# Reading a Tryptophan-Lined Groove on a ParS Toxin-Binding Domain

The binder in this story covers a mostly greasy surface made by two helical stretches of its target, with a tryptophan near the chain's end closing one side. Small residues leave room for bulky side chains, more tryptophans offer broad flat faces, and a lysine and a glutamine add polar spots at one edge. The target is the antitoxin Xre/MbcA/ParS toxin-binding domain-containing protein from Paraburkholderia, possibly just one domain of it.

The binder is a 93-residue minibinder that meets this surface with two helices. Edits were tried in turn, each on the best design so far, called the template here. The structures are computed models, and each change in binding is a structure predictor's rating of the interface, not a laboratory measurement.

Target sequence: MNSTTDELMSLVADHTIATALWGCLKSDAIRWLYSEVPMLDNQRPIDPLTSSEGTQRVKWILVSSPWW

Starting binder sequence: MSKEEKEMIKKFILVILEFILDIIENTIDKLKESEDPEERSKEYKQLEKLFKLFDKHAGQMDPFPDSPPPPELERLLRIFANLRAEAEKVYNQ

In the starting model, the binder's helix 1 does most of the work. Phe12 and Phe19 reach among the target's Ala20, Gly23 and Lys59, Ile16 and Ile20 meet Val63, and Asp22 pairs with Lys59. Helix 2 adds Leu50 on Trp60, Leu53 on Ser64 and His57 on Trp68.

## The outer turn of helix 2 and the Trp60 patch

The first mutant carried Q60S, near the end of the binder's helix 2. As a result of Q60S, predicted affinity toward the target was neither gained nor lost. Gln60 had only grazed the target's Trp68, and the shorter Ser60 made no steady contact at all. Little was there to lose, which probably explains the flat result. The template kept Gln60.

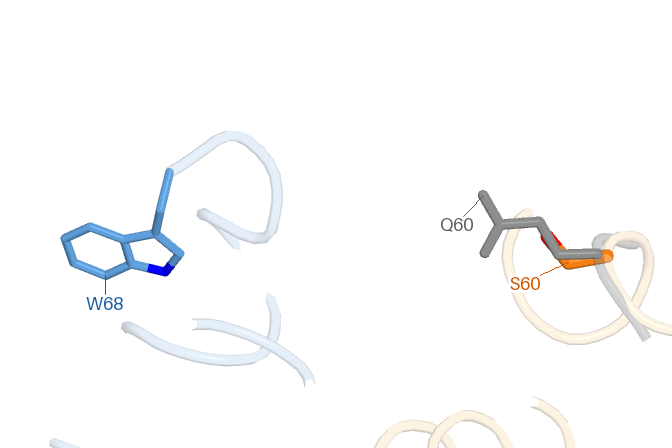
Close-up of Q60S near the target's Trp68, with the old side chain in gray, the new one in orange and the target residue in blue. In every panel, a dashed line is a polar contact in that particular model; the text goes by what most predictions agree on, which may be fewer bonds.

Next came I23L, on helix 1 where the binder faces the target's Trp60. I23L was predicted to be favorable for binding, a plain improvement. Ile23 had packed on Lys59 and Trp60. Leu23 kept both and added Gln56 and Val63. The two side chains are equally greasy and differ only in where they branch, so the gain may come from leucine's shape spreading over more of this patch. Leu23 was carried forward.

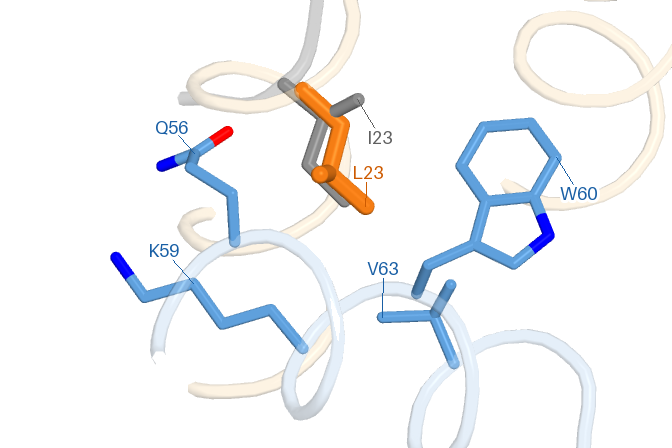
Close-up of I23L with the target's Gln56, Lys59, Trp60 and Val63.

## Along helix 1 and into the loop

F19M changed a central helix 1 residue whose ring was packed among the target's Thr16, Ile17, Ala20, Lys59 and Val63. In the F19M variant, modelled recognition of the target was poorer. Met19 held on to most of those neighbors and picked up Leu62, but lost Ile17. Methionine is greasy too, but it has no ring, and the flat bulk of phenylalanine seems to suit this spot better. Phe19 stayed.

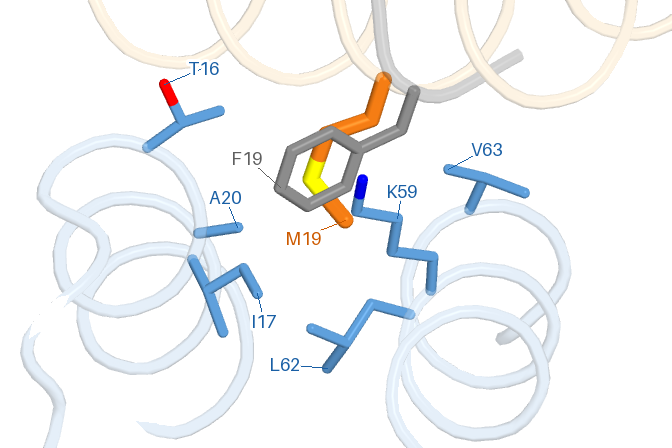
Close-up of F19M with the target's Thr16, Ile17, Ala20, Lys59, Leu62 and Val63.

The next mutant joined two helix 1 edits, F12T/L23I, the second of which put back the original isoleucine. Computationally, the binder carrying F12T/L23I bound comparably to the template. That is hard to read from the contacts: Thr12 kept the target's Gly23 and Trp68 but lost Ala20 and Cys24, while Ile23 gave up Gln56 and Val63. A new hydrogen bond from the binder's Gln60 to Trp68 may have offset some of this, but the pair cannot show what each edit did. Neither was kept.

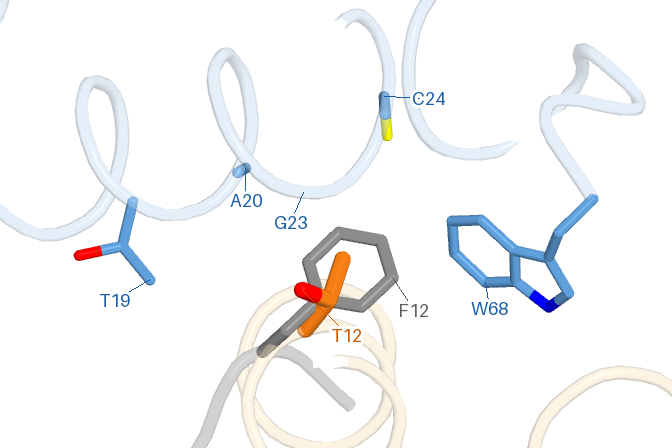
Close-up of F12T with the target's Thr19, Ala20, Gly23, Cys24 and Trp68.

E35R swapped a negative side chain for a positive one in the loop after helix 1. With E35R on board, the binder's engagement with the target was expected to be preserved. Neither Glu35 nor Arg35 had a steady partner on the target, so even a full reversal of charge had little to act on there. The template kept Glu35.

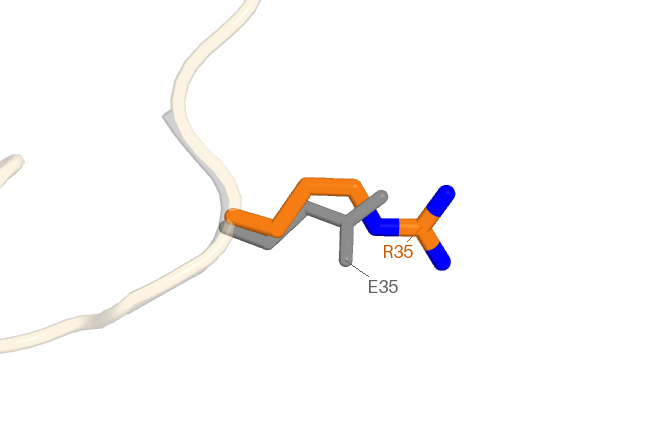
Close-up of E35R, where no target residue is close enough to be drawn.

D22Y/L23Y placed two tyrosines side by side on helix 1. If this pair were tested, it should come out behind the template. Asp22 had formed a salt bridge with the target's Lys59 and a hydrogen bond to Gln56, whereas Tyr22 only packed on Gln56. Tyr23 gained hydrogen bonds around Gln56 and Trp60 but lost its packing on Lys59 and Val63. Losing the negative charge opposite Lys59 is a likely part of the cost, though the two edits were not separated. Asp22 and Leu23 remained.

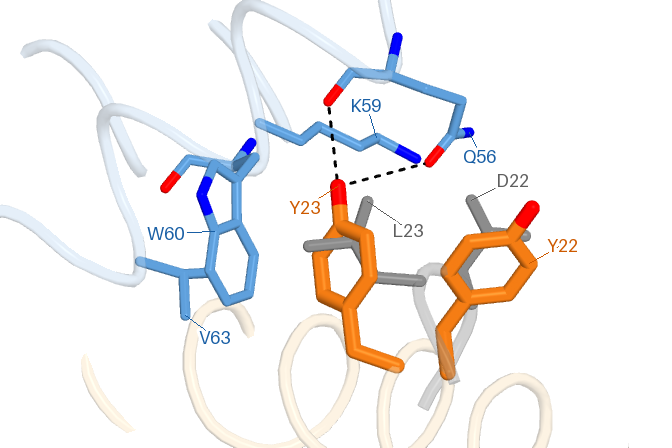
Close-up of D22Y and L23Y with the target's Gln56, Lys59, Trp60 and Val63.

## The middle of helix 1

I16M changed a residue in the middle of helix 1 that packed on the target's Val63 and Trp68. As a result of I16M, predicted affinity toward the target was gained, and by a large margin. Met16 kept both contacts and added Ala20, Cys24 and Leu62, so it touched both helical stretches of the target. Methionine is longer and more flexible than isoleucine while still greasy, which probably lets it fill space that isoleucine left open. Met16 joined Leu23 in the template.

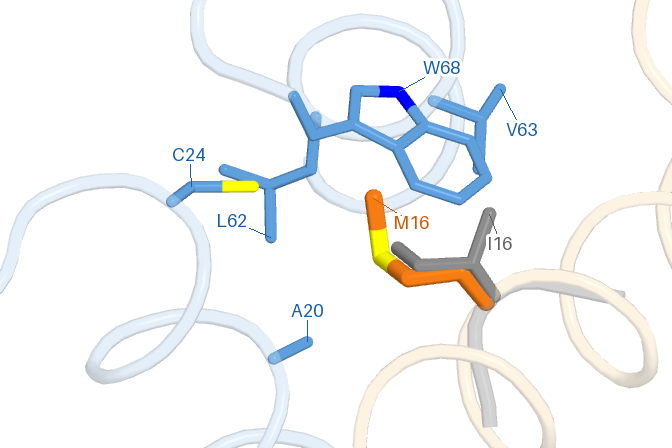
Close-up of I16M with the target's Ala20, Cys24, Leu62, Val63 and Trp68.

F12T then came back, this time alone and beside Met16. F12T was predicted to be unfavorable for binding. As before, Thr12 reached the target's Gly23 and Trp68 but not Ala20 or Cys24. The binder's Met16 also lost its contacts with Ala20 and Leu62. Threonine is much smaller than phenylalanine and partly polar, so it likely leaves this greasy pocket underfilled. The earlier pairing with L23I had come out level on a different template, so the size of the penalty may depend on the surroundings. Phe12 stayed.

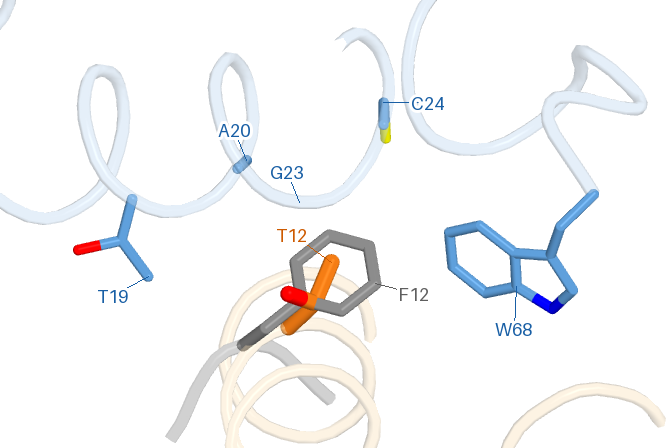
Close-up of F12T beside Met16, with the target's Thr19, Ala20, Gly23, Cys24 and Trp68.

F19M was also repeated on the new template. In this F19M variant, predicted recognition of the target was much poorer. Met19 again traded the target's Ile17 for Leu62, and this time Phe12 and Met16 both lost their contact with Ala20. The same inference holds: a flexible chain does not replace the ring here. Why the loss was larger than before is not clear from the contacts. Phe19 was retained.

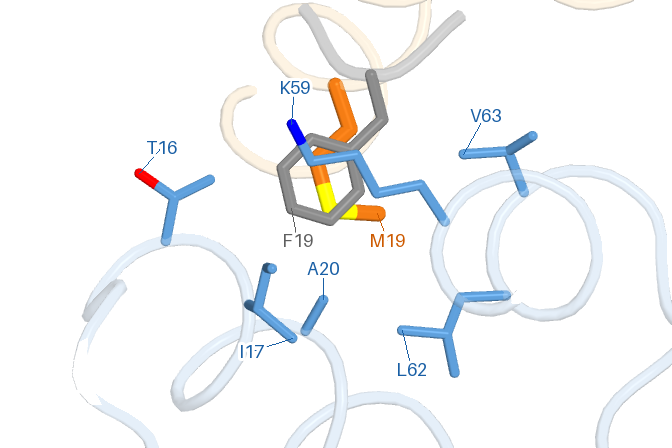
Close-up of F19M beside Met16, with the target's Thr16, Ile17, Ala20, Lys59, Leu62 and Val63.

I20L altered the neighboring residue, which packed on the target's Val63 and Trp68. Computationally, the binder carrying I20L bound on a par with the template. Leu20 kept both contacts, as might be expected from a side chain of the same size and greasiness. A few contacts elsewhere dropped out, including that of the binder's Lys49 with Trp60, without a visible penalty. Ile20 stayed in place.

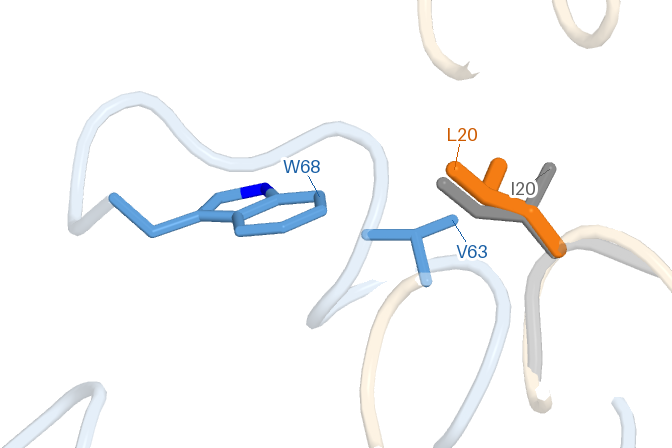
Close-up of I20L with the target's Val63 and Trp68.

## The Thr19 edge and the inner face of helix 2

K11Y/L53Y put one tyrosine at the edge of helix 1 and another on helix 2. If the binder took on both, its engagement with the target would likely be preserved. Tyr11 packed on the target's Thr19, which Lys11 had only brushed, and Tyr53 kept Val63 and added Ser64. Against that, the binder's Val15 lost Thr19 and Phe19 lost Val63. Those gains and losses may have roughly cancelled, but the pair leaves each edit's own effect unknown. Lys11 and Leu53 remained.

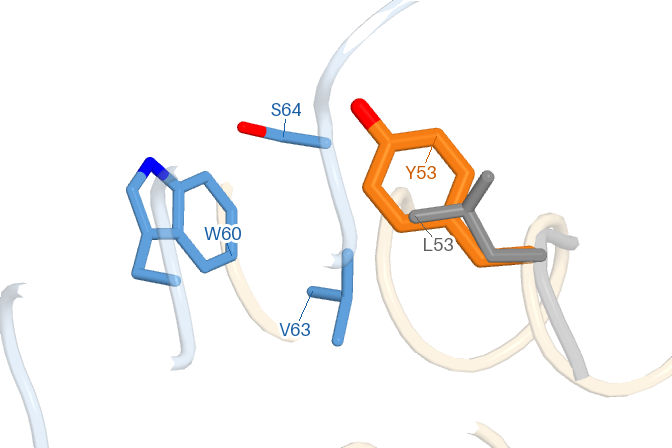
Close-up of L53Y with the target's Trp60, Val63 and Ser64.

K11A cut the same edge residue back to a stub. If K11A were tested, it should come out behind the template. Ala11 had no steady contact with the target, but Lys11 had made only a faint one with Thr19. The binder's Lys49 also lost Trp60, yet that contact vanished in the I20L mutant too, with no cost. The contacts therefore do not really explain this result. Lys11 was kept.

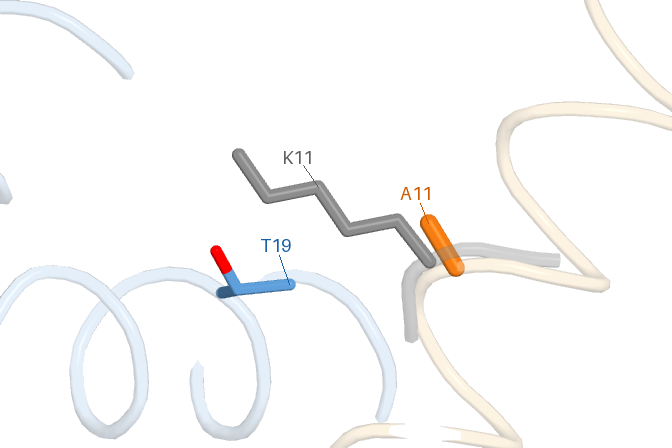
Close-up of K11A with the target's Thr19.

H57F changed the helix 2 residue that packed on the target's Trp68. As a result of H57F, predicted affinity toward the target was lost. Phe57 still packed on Trp68, so the local contact looked much the same. The differences lay elsewhere: the binder's Met16 lost Ala20 and Leu62, and Ile20 lost Trp68. A larger, purely greasy ring did not improve on histidine, perhaps because this position favors some polarity. His57 stayed.

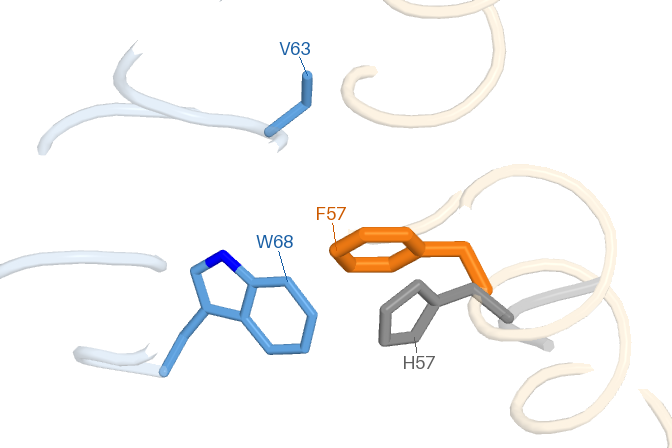
Close-up of H57F with the target's Val63 and Trp68.

F19L/D22S returned to helix 1 and altered the central phenylalanine together with the nearby acid. The pair was predicted to be strongly unfavorable for binding. Leu19 lost the target's Ile17 and Ala20 while gaining Leu62. Ser22 kept a hydrogen bond to Lys59, but it has no charge, so the salt bridge was gone, as was the bond to Gln56. Both changes plausibly hurt, though their shares cannot be divided. The template kept Phe19 and Asp22.

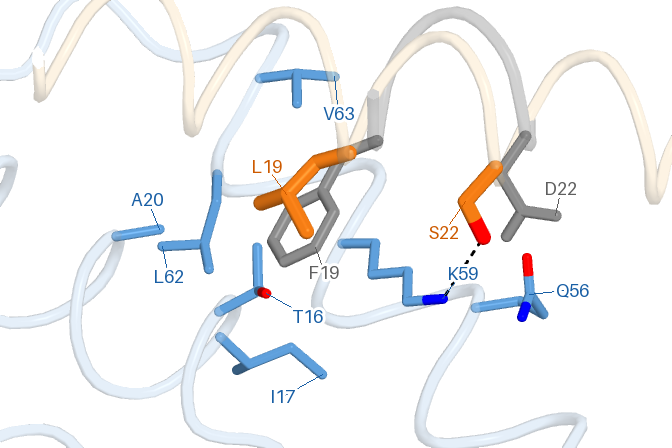
Close-up of F19L and D22S with the target's Thr16, Ile17, Ala20, Gln56, Lys59, Leu62 and Val63.

## The Trp68 end of the interface

D55E/H57K made two changes on helix 2. In the D55E/H57K variant, predicted recognition of the target was better, a plain gain. Position 55 had no steady target contact before or after. Lys57 still packed on the target's Trp68 and added a hydrogen bond to that residue's backbone, while the binder's Ile13 also came to rest on Trp68. The long, polar-tipped lysine is the likelier source of the gain, but D55E was never tried alone. Both edits were carried forward.

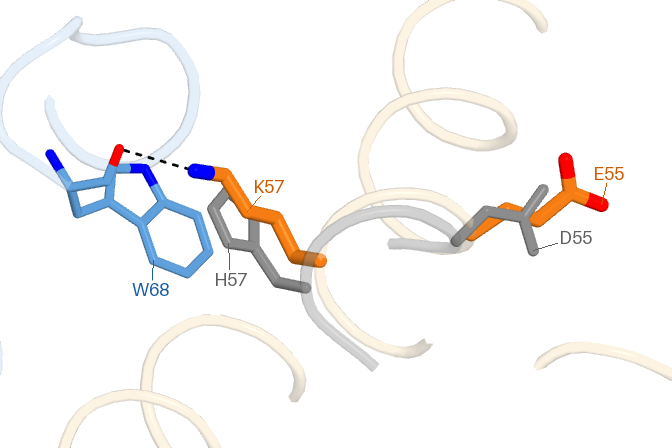
Close-up of D55E and H57K with the target's Trp68.

K57V then replaced the new lysine with a short, greasy side chain. Computationally, the binder carrying K57V bound far less favorably than the template. Val57 still touched the target's Trp68 but could not make the hydrogen bond, and the binder's Ile13 and Ile20 both lost Trp68. Valine lacks both the length and the charged end of lysine, and either could matter. Lys57 remained.

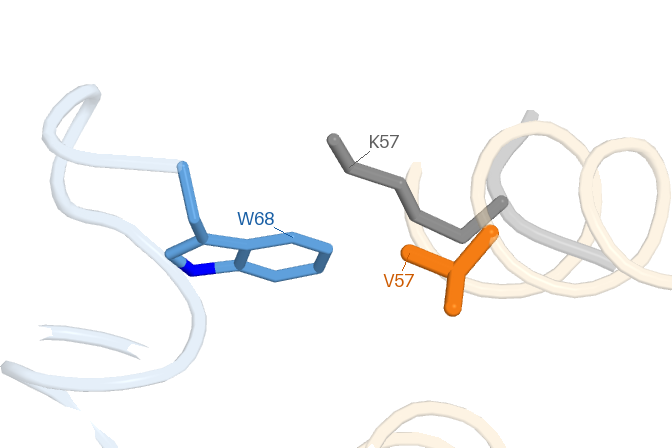
Close-up of K57V with the target's Trp68.

K57M tried a side chain that is long like lysine but uncharged. If the binder took on K57M, its engagement with the target would likely be impaired. Met57 packed on the target's Trp68 without the hydrogen bond, and the binder's Phe12 and Ile13 lost that tryptophan. Several contacts returned elsewhere, such as Leu53 on Ser64, but did not make up the difference. With a long chain present and the charge absent, lysine's polar end seems to count. Lys57 stayed.

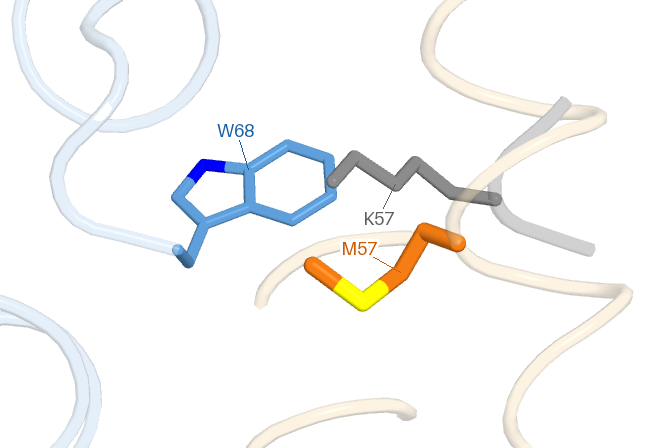
Close-up of K57M with the target's Trp68.

F12K put a positive charge where Phe12 filled its pocket. If F12K were tested, it should come out well behind the template. Lys12 packed on the target's Gly23 and Trp68 but lost Ala20 and Cys24, the same two contacts that threonine had lost. The binder's Met16 lost Ala20 as well. A charged side chain is probably a poor fit for such greasy surroundings. Phe12 was kept.

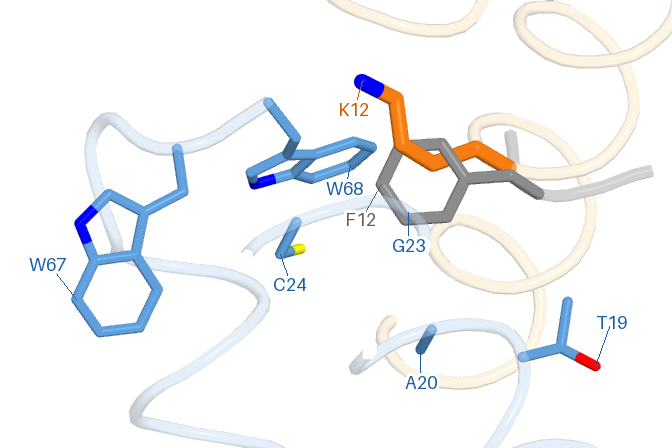
Close-up of F12K with the target's Thr19, Ala20, Gly23, Cys24, Trp67 and Trp68.

## The finished interface

The best design overall was the one carrying I23L, I16M and D55E/H57K together. It was predicted to bind far better than the starting binder.

Final binder sequence: MSKEEKEMIKKFILVMLEFILDLIENTIDKLKESEDPEERSKEYKQLEKLFKLFEKKAGQMDPFPDSPPPPELERLLRIFANLRAEAEKVYNQ

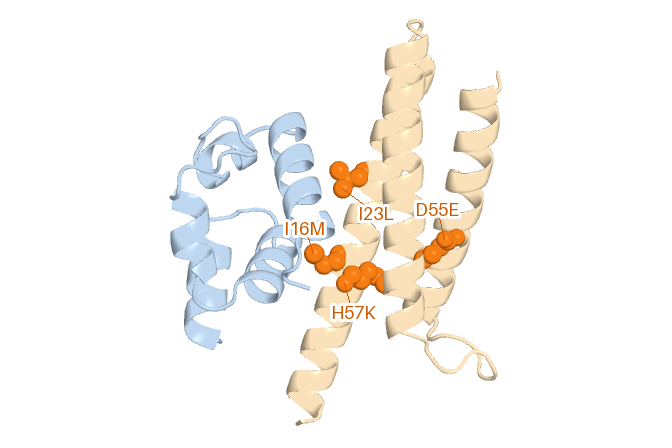
The whole final complex, with the target in pale blue, the binder in pale orange and the side chains that differ from the start as orange spheres.

## What this target wants from a binder

The predictions favor a greasy helix laid between the target's two helical stretches, with a few well-placed polar groups at the edges. Phenylalanine is favored at binder positions 12 and 19. Position 12 fills the pocket around Ala20, Gly23, Cys24 and Trp68, where lysine fared badly and threonine fared worse when tried alone. At position 19, methionine lost ground twice and leucine did so alongside a second edit. All three replacements gave up Ile17.

Position 16 favors methionine, long enough to touch both stretches, over isoleucine. Position 23 favors leucine against Lys59 and Trp60, although the isoleucine reversal came out level when paired with F12T. Position 20 accepts isoleucine or leucine.

Two polar positions stand out. An acid at position 22 suits the target's Lys59, and both mutants without it were predicted to be weaker, though each carried another edit. At position 57, lysine is favored against Trp68, where it can pack and also bond to the backbone. Phenylalanine, valine and methionine all fell short there, so packing alone does not seem to be enough.

At the edge, trimming position 11 to alanine is best avoided, for reasons the contacts leave open. Positions 35 and 60 tolerated their single changes and look like freer places to vary. The main things to avoid are small or charged side chains in the Phe12 pocket, ringless ones at position 19, and purely greasy ones at position 57.